# Nanobody design against a bacterial single-stranded DNA-binding protein

The target is a bacterial single-stranded DNA-binding protein: MLNKAMLIGRLGAAPEIRYTQSGIPVATFQIATNERWTNKDGGKEERTEWHRIVVWNQLAEICEKHLNKGKLVYIEGPIRTREYQDKEGNTKRITEVVARNMQMLDRAGDGRKEEVPPPAEDDIPF

The starting nanobody, numbered sequentially along its chain: QVQLQESGGGLVQAGGSLRLSCAAAGRTSSLKSMGWFRQAPGKEREFVGTMFLSLDYTYYADSVKGRFIISRDNAKNTVYLQMNSLKPEDTAVYYCAALRGLSTEPEYYKYWGQGTQVTVSS

This is the structural model for those sequences.
């Protein structure tokens, strides 16, 4: 059986790092992917999709240390969907990619100007 | 596009030391991880340690931390595994592996050597 997503996109903000009760690091961030196409009427359309990335253990600390807003990355790993309770007690579902392979695709100092901020998120437990 | 060749395996007494070498050839400039995995008979291949090459950073499995040291010689495209204080449970086939990304998971490593046997006797 296979569960693997492969994404190339840019970070909307620097990774947030947190630690479990047992001290295991976890980093989270979002990356944007863009699609552009010509519609039936010849007009240009664009869609931006945001993907929530979760990284565990030492790779999490590497991501927090070396990634920042606008960085272009390749992310590879399983898709996970889980439920959590928000602050109002409502059950919510979230889909994440757990990064197991990460590549930094920019040259050092070659960050792009970002133009679309990521969607705001409530605090989401991990 | 990348060929890896391990050397340095052999038989050693418990408490002894052994140094493995992994020479990389081919299109090596894109590699970001070079590391070591091992497989004992009847067990799954397990992570030993890796060097994240562009970051000059090493990371080790808990079972070998403090005993094994990864180093490199950039002029020879070679990564080393210095294994100290060896125990019989370190007996395994040791594999060098490499990847264009950063990972500790064996299924994400693309390039693999043939393996070299390390046997630690009591």
């Amino acid at each position: 059986m296979l569960n693997k997503a492969m994404l190339i996109g840019r970070l909307g903000a620097a990774p947030e790092i947190r630690y479990t009760q047992s001290g295991i690091p976890v980093a989270t961030f979002q990356i944007a992917t863009n699609e552009r196409w010509t519609n039936k009427d010849g007009g240009k359309e664009e869609r931006t999709e945001w993907h929530r990335i979760v990284v565990w253990n030492q790779l999490a600390e590497i991501c927090e240390k070396h990634l920042n807003k606008g960085k272009l990355v390749y992310i590879e790993g399983p898709i996970r969907t889980r439920e959590y309770q928000d602050k109002e007690g409502n059950t919510k579902r979230i889909t994440e990619v757990v990064a197991r392979n990460m590549q930094m695709l920019d040259r050092a100092g070659d960050g792009r100007k970002e133009e679309v901020p990521p969607p705001a998120e409530d605090d989401i437990p991990f | 596009q990348v060929q890896l060749q391990e050397s340095g395996g052999g038989l050693v007494q418990a408490g002894g030391s052994l140094r493995l070498s992994c020479a990389a050839a081919g299109r090596t400039s894109s590699l970001k991880s070079m590391g070591w995995f091992r497989q004992a008979p009847g067990k799954e291949r397990e992570f030993v340690g890796t060097m994240f090459l562009s970051l000059d950073y090493t990371y080790y499995a808990d079972s070998v931390k403090g005993r094994f040291i990864i180093s490199r010689d950039n002029a020879k495209n070679t990564v080393y595994l210095q294994m100290n204080s060896l125990k019989p449970e370190d007996t395994a086939v040791y594999y060098c592996a490499a990847l264009r990304g950063l990972s500790t998971e064996p299924e994400y490593y693309k390039y693999w050597g043939q393996g070299t046997q390390v046997t630690v006797s009591s």

All structures and outcomes here are computed predictions, not measurements.

## CDR2 and the target's helical face

The first variant, L55F/Y57R/R100Q, scores above the starting design and becomes the running best. In CDR2, F55 keeps leucine's contacts with target I62 and H66 and also reaches target M104. Binder R57 gives up tyrosine's packing on target Q58 and I62 and its hydrogen bond to Q58, and sits near the like-charged target K65. In CDR3, position 100 only grazes target Q103 before and after. Added hydrophobic contact may outweigh the losses, but no edit can be credited alone.

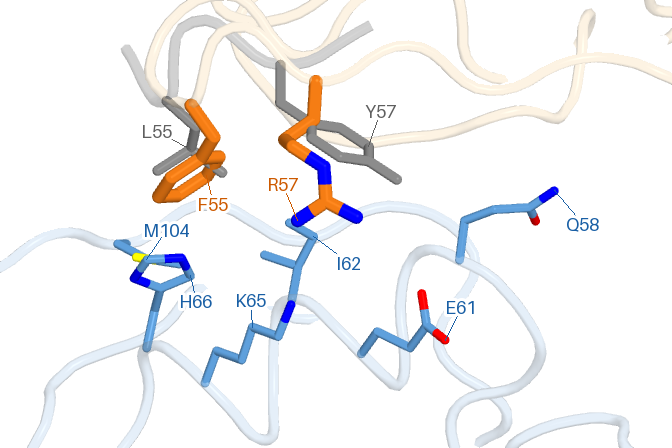
L55F and Y57R near target Q58, I62, K65, H66 and M104, with old side chains gray, new ones orange and target residues blue. Only one of the repeated predictions is pictured each time, with dashes for its possible hydrogen bonds; a bond that most other predictions lack is treated as absent in the text.

## CDR3 and the target's strands

Y108E gives a large predicted loss. Binder Y108 lies against target K4, E76, R100 and N101, whereas the glutamate variant has no reliable modelled pose. Glutamate removes a broad ring and may bring negative charge close to target E76, either of which could explain the loss.

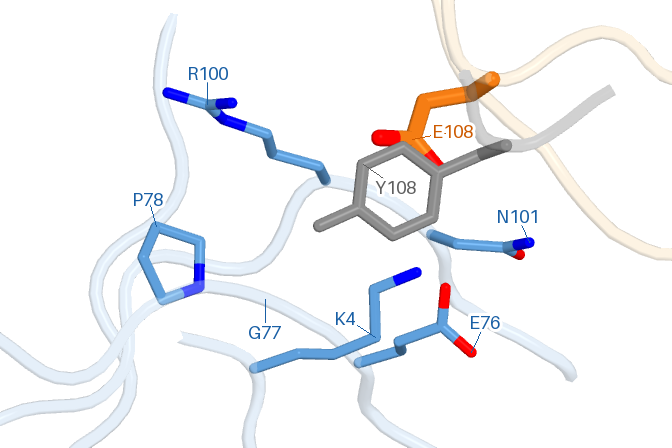
Y108E beside target K4, E76, R100 and N101.

## The two loops around target Q58 to H66

R57N/Y59R/Q100L ranks lower than the running best. Binder N57 removes the charge near target K65 and packs against target Q58 and I62. Binder R59 keeps tyrosine's contact with target Q58, adds a hydrogen bond to it and touches target N57, while binder L100 stays peripheral. These apparently favorable contacts do not explain the result.

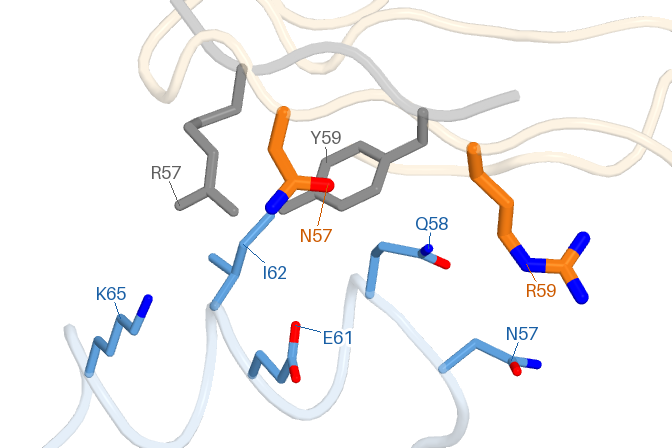
Y59R and R57N near target N57, Q58, I62 and K65.

The predicted effect of F55L/Y59A/L102I/Y108F is positive, and all four edits carry forward. Binder I102 retains leucine's contact with target L59 and its main-chain hydrogen bond with target M102, adding packing on M102 and a backbone hydrogen bond to target N101. Binder L55 gives up target I62, binder F108 gives up target K4, and the small A59 still meets target Q58. Nearby, binder R57 now touches target I62, and the backbone of framework Y60 bonds to target Q58. The loops may be seating more closely, though no single cause is isolated.

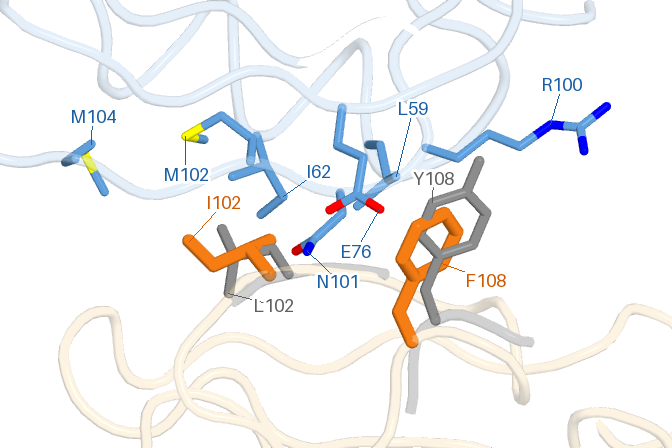
L102I and Y108F among target L59, E76, R100, N101 and M102.

R57S brings a predicted gain and becomes the running best. Serine trades arginine's packing on target I62 for a hydrogen bond to target H66. CDR3 gains contacts too: binder I102 reaches target M104, binder T104 meets target L59, and binder E105 forms a salt bridge with target R100. A small, uncharged side chain near target K65 plausibly lets both loops settle.

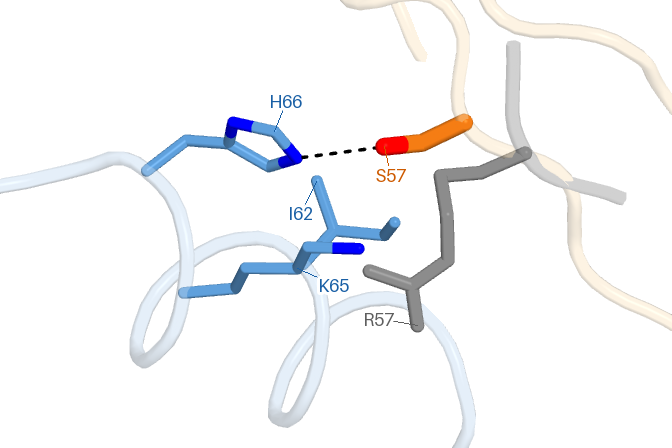
R57S beside target I62, K65 and H66.

## CDR3 along target R100 to M104

I102V scores far below the running best. Valine keeps the packing and main-chain bond with target M102 and touches target L59, but loses target M104 and the bond to target N101. Binder T104 also leaves target L59. Valine is only one carbon smaller, which suggests that this hydrophobic site needs a longer side chain to fill it.

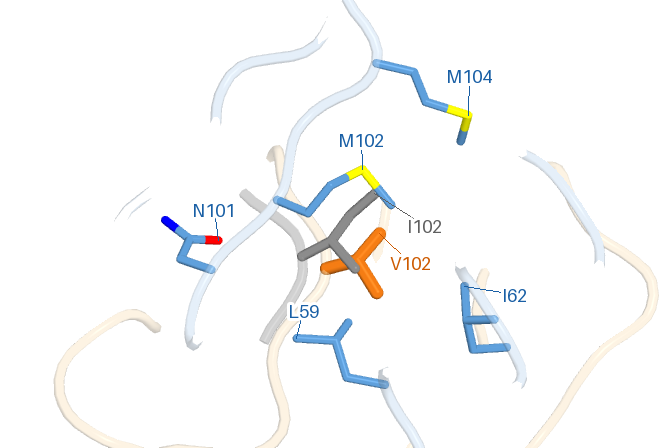
I102V among target L59, N101, M102 and M104.

For L99F/I102M/F108L, the predicted effect is negative. Binder F99 packs against target N101, which leucine only brushed. However, methionine at binder 102 loses target M104 while keeping both backbone bonds, and binder L108 loses target E76. The binder's E105 salt bridge also goes, as does the packing of its S103 and T104. Shape may matter beyond hydrophobicity, though the edits' effects cannot be separated.

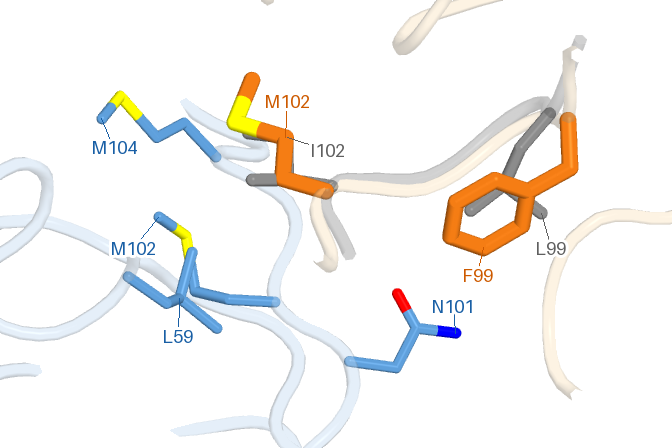
I102M and L99F near target L59, N101, M102 and M104.

S103N ranks far lower. Binder S103 hydrogen-bonds to the backbone of target R100 and rests against target N101; with asparagine, the nanobody cannot be placed with confidence. The longer amide probably cannot fit where the small hydroxyl approaches the strand.

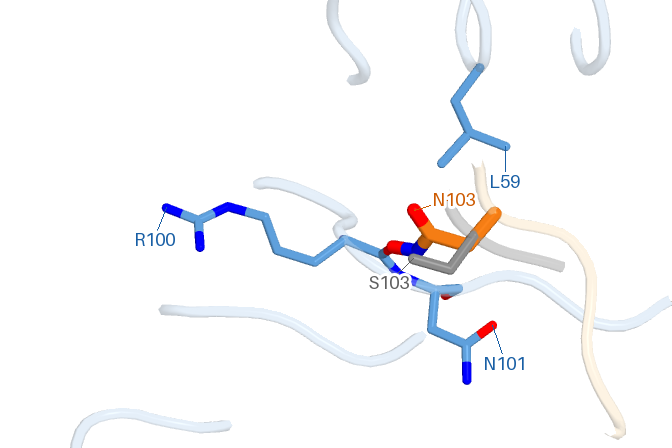
S103N beside target L59, R100 and N101.

T58P/Q100R/I102L/T104V scores about level with the running best, which stays unchanged. Binder L102 keeps the packing on target M102 and M104 and the main-chain bond with M102, but lacks the bond to target N101. Binder V104 leaves target L59 and just skims Q58, while binder positions 58 and 100 make little or no contact either way. Leucine thus seems acceptable at 102 in this setting, where it still reaches target M104.

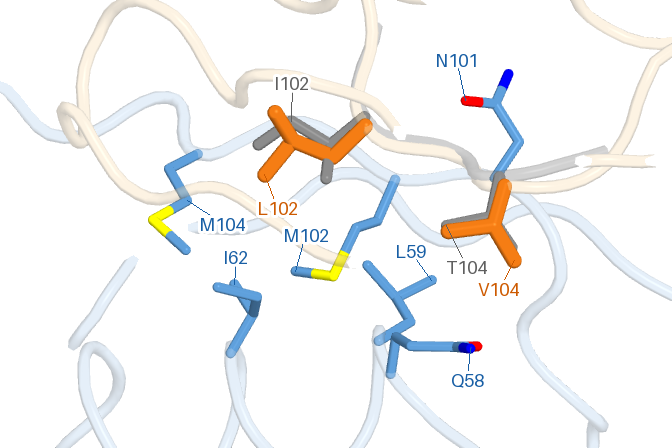
I102L and T104V near target Q58, L59, N101, M102 and M104.

## CDR2 beside target I62, K65 and H66

F52I/L55F/S57K/G101P produces a large predicted loss, with no dependable pose. In the running best, binder F52 covers target L59 and I62, L55 meets target H66 and M104, S57 bonds to H66, and G101 lightly touches the target strand. Losing the F52 ring, placing lysine near target K65 and stiffening CDR3 with proline are all possible causes.

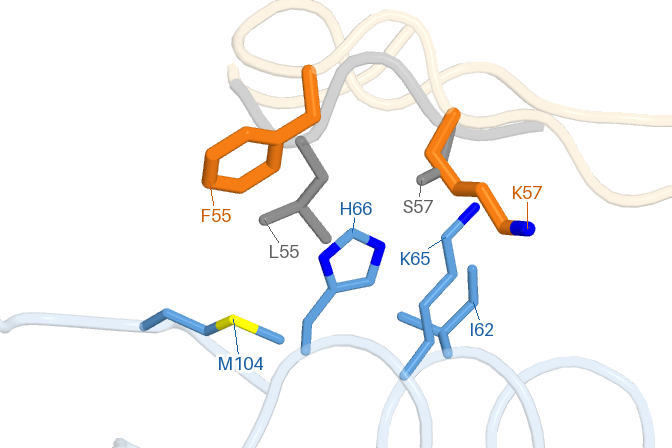
L55F and S57K, with the variant laid onto the earlier design's pose, near target I62, K65, H66 and M104.

S57H scores below the running best. Histidine keeps a hydrogen bond to target H66 and adds packing on target I62 and K65, yet binder I102 loses target M104 and binder T104 loses target L59. Extra bulk in CDR2 may shift the nanobody enough to loosen CDR3, so a local increase in contact can mislead.

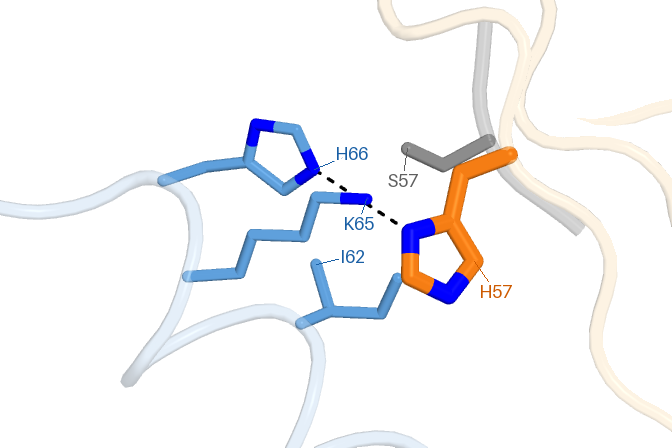
S57H beside target I62, K65 and H66.

## Across the helical face and the strands

The predicted effect of L55D/S57T/E105L/F108I is strongly negative, and no pose is trustworthy. The edits put a charge where binder L55 met target H66 and M104, and add a methyl group beside the hydroxyl that bonded to H66. They also remove the salt bridge to target R100 and the ring lying on target E76, R100 and N101. Any of these could contribute.

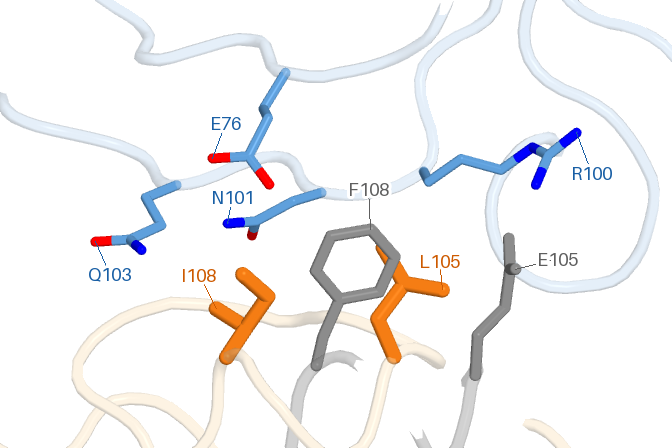
F108I and E105L near target E76, R100, N101 and Q103.

F52L/I102L/S103T/E105V ranks far lower, and its placement is uncertain. Leucine at binder 102 is tolerated in another setting, so suspicion falls more on the other edits. These remove the ring over target L59 and I62, add a branch beside the backbone of target R100, and delete the charge that pairs with that arginine.

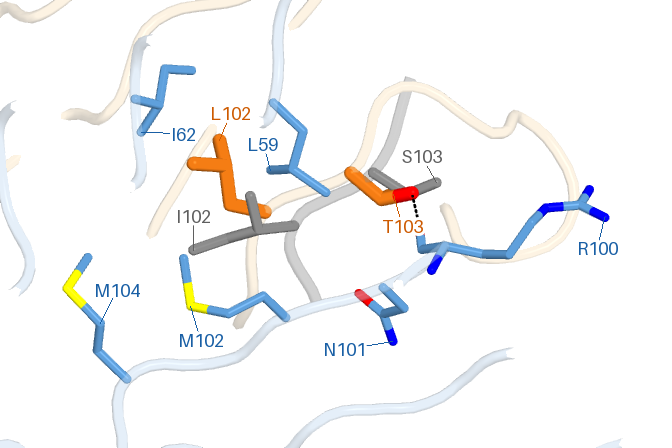
I102L and S103T among target L59, R100, N101, M102 and M104.

With F52M/S57K/F108L comes a large predicted loss, and the model finds no convincing pose. Flexible or smaller side chains replace the binder's rings on the helical face and the strands, while lysine replaces the serine that bonded to target H66. Poorer packing and repulsion from target K65 are both plausible.

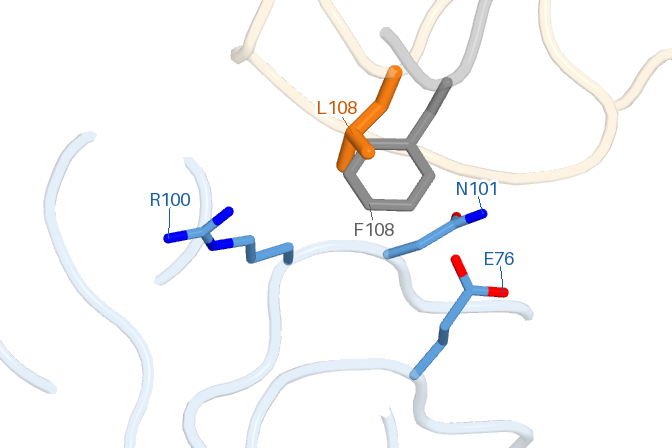
F108L beside target E76, R100 and N101.

A59Y/Q100L/I102L/F108Y scores far below the running best. Binder Y59 contacts target I62 instead of Q58, binder L100 remains marginal, and binder Y108 keeps phenylalanine's partners. Binder L102 loses target M104 and the bond to target N101. The binder's S57 hydrogen bond, T104 packing and E105 salt bridge also disappear. Three of these edits restore starting residues, suggesting that the contacts gained with S57 depend on the residues around it.

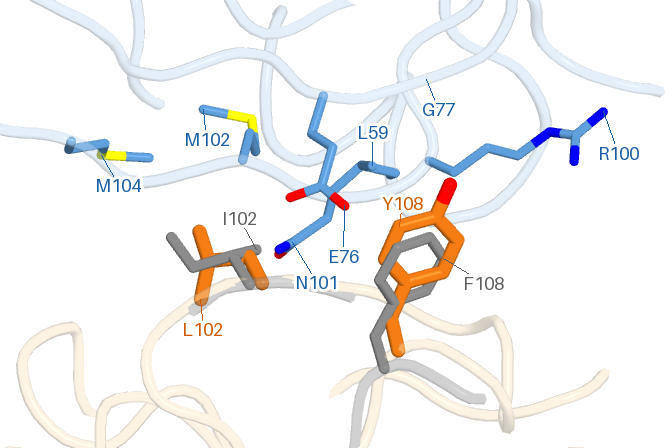
I102L and F108Y among target L59, E76, R100, N101, M102 and M104.

## The whole interface

The overall best is the design reached with R57S. It ranks far higher than the start, differs from it by Y57S/Y59A/R100Q/L102I/Y108F, and has a confidently predicted interface.

Its sequence: QVQLQESGGGLVQAGGSLRLSCAAAGRTSSLKSMGWFRQAPGKEREFVGTMFLSLDSTAYADSVKGRFIISRDNAKNTVYLQMNSLKPEDTAVYYCAALQGISTEPEFYKYWGQGTQVTVSS

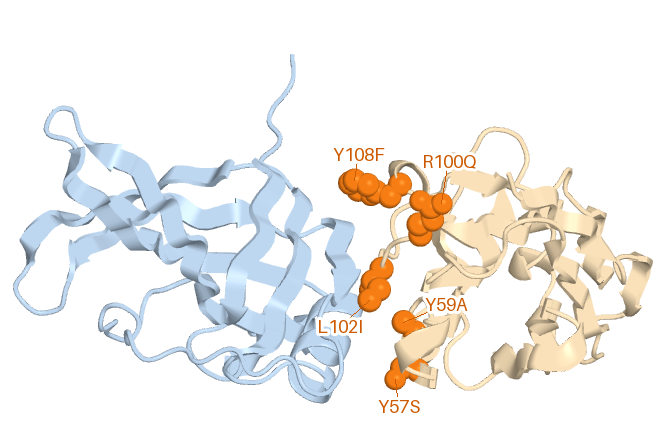
The whole final complex, with the target pale blue, the binder pale orange and side chains that differ from the start as orange spheres.

The predictions favor a CDR3 that hydrogen-bonds along the target strand from R100 to M102. Binder position 102 suits isoleucine, or in some settings leucine, reaching target M102 and M104. Binder 103 suits a small serine, and 108 an aromatic ring over target E76, R100 and N101. Binder E105 complements target R100, although its contribution is never tested alone.

On the helical face, the favored CDR2 has a small, neutral S57 bonding to target H66. Hydrophobic F52 and L55 and a compact A59 accompany it, with evidence only from combined edits. The predictions argue against bulk or positive charge at binder 57, shortening 102, enlarging 103, and replacing the ring at 108 with an acid.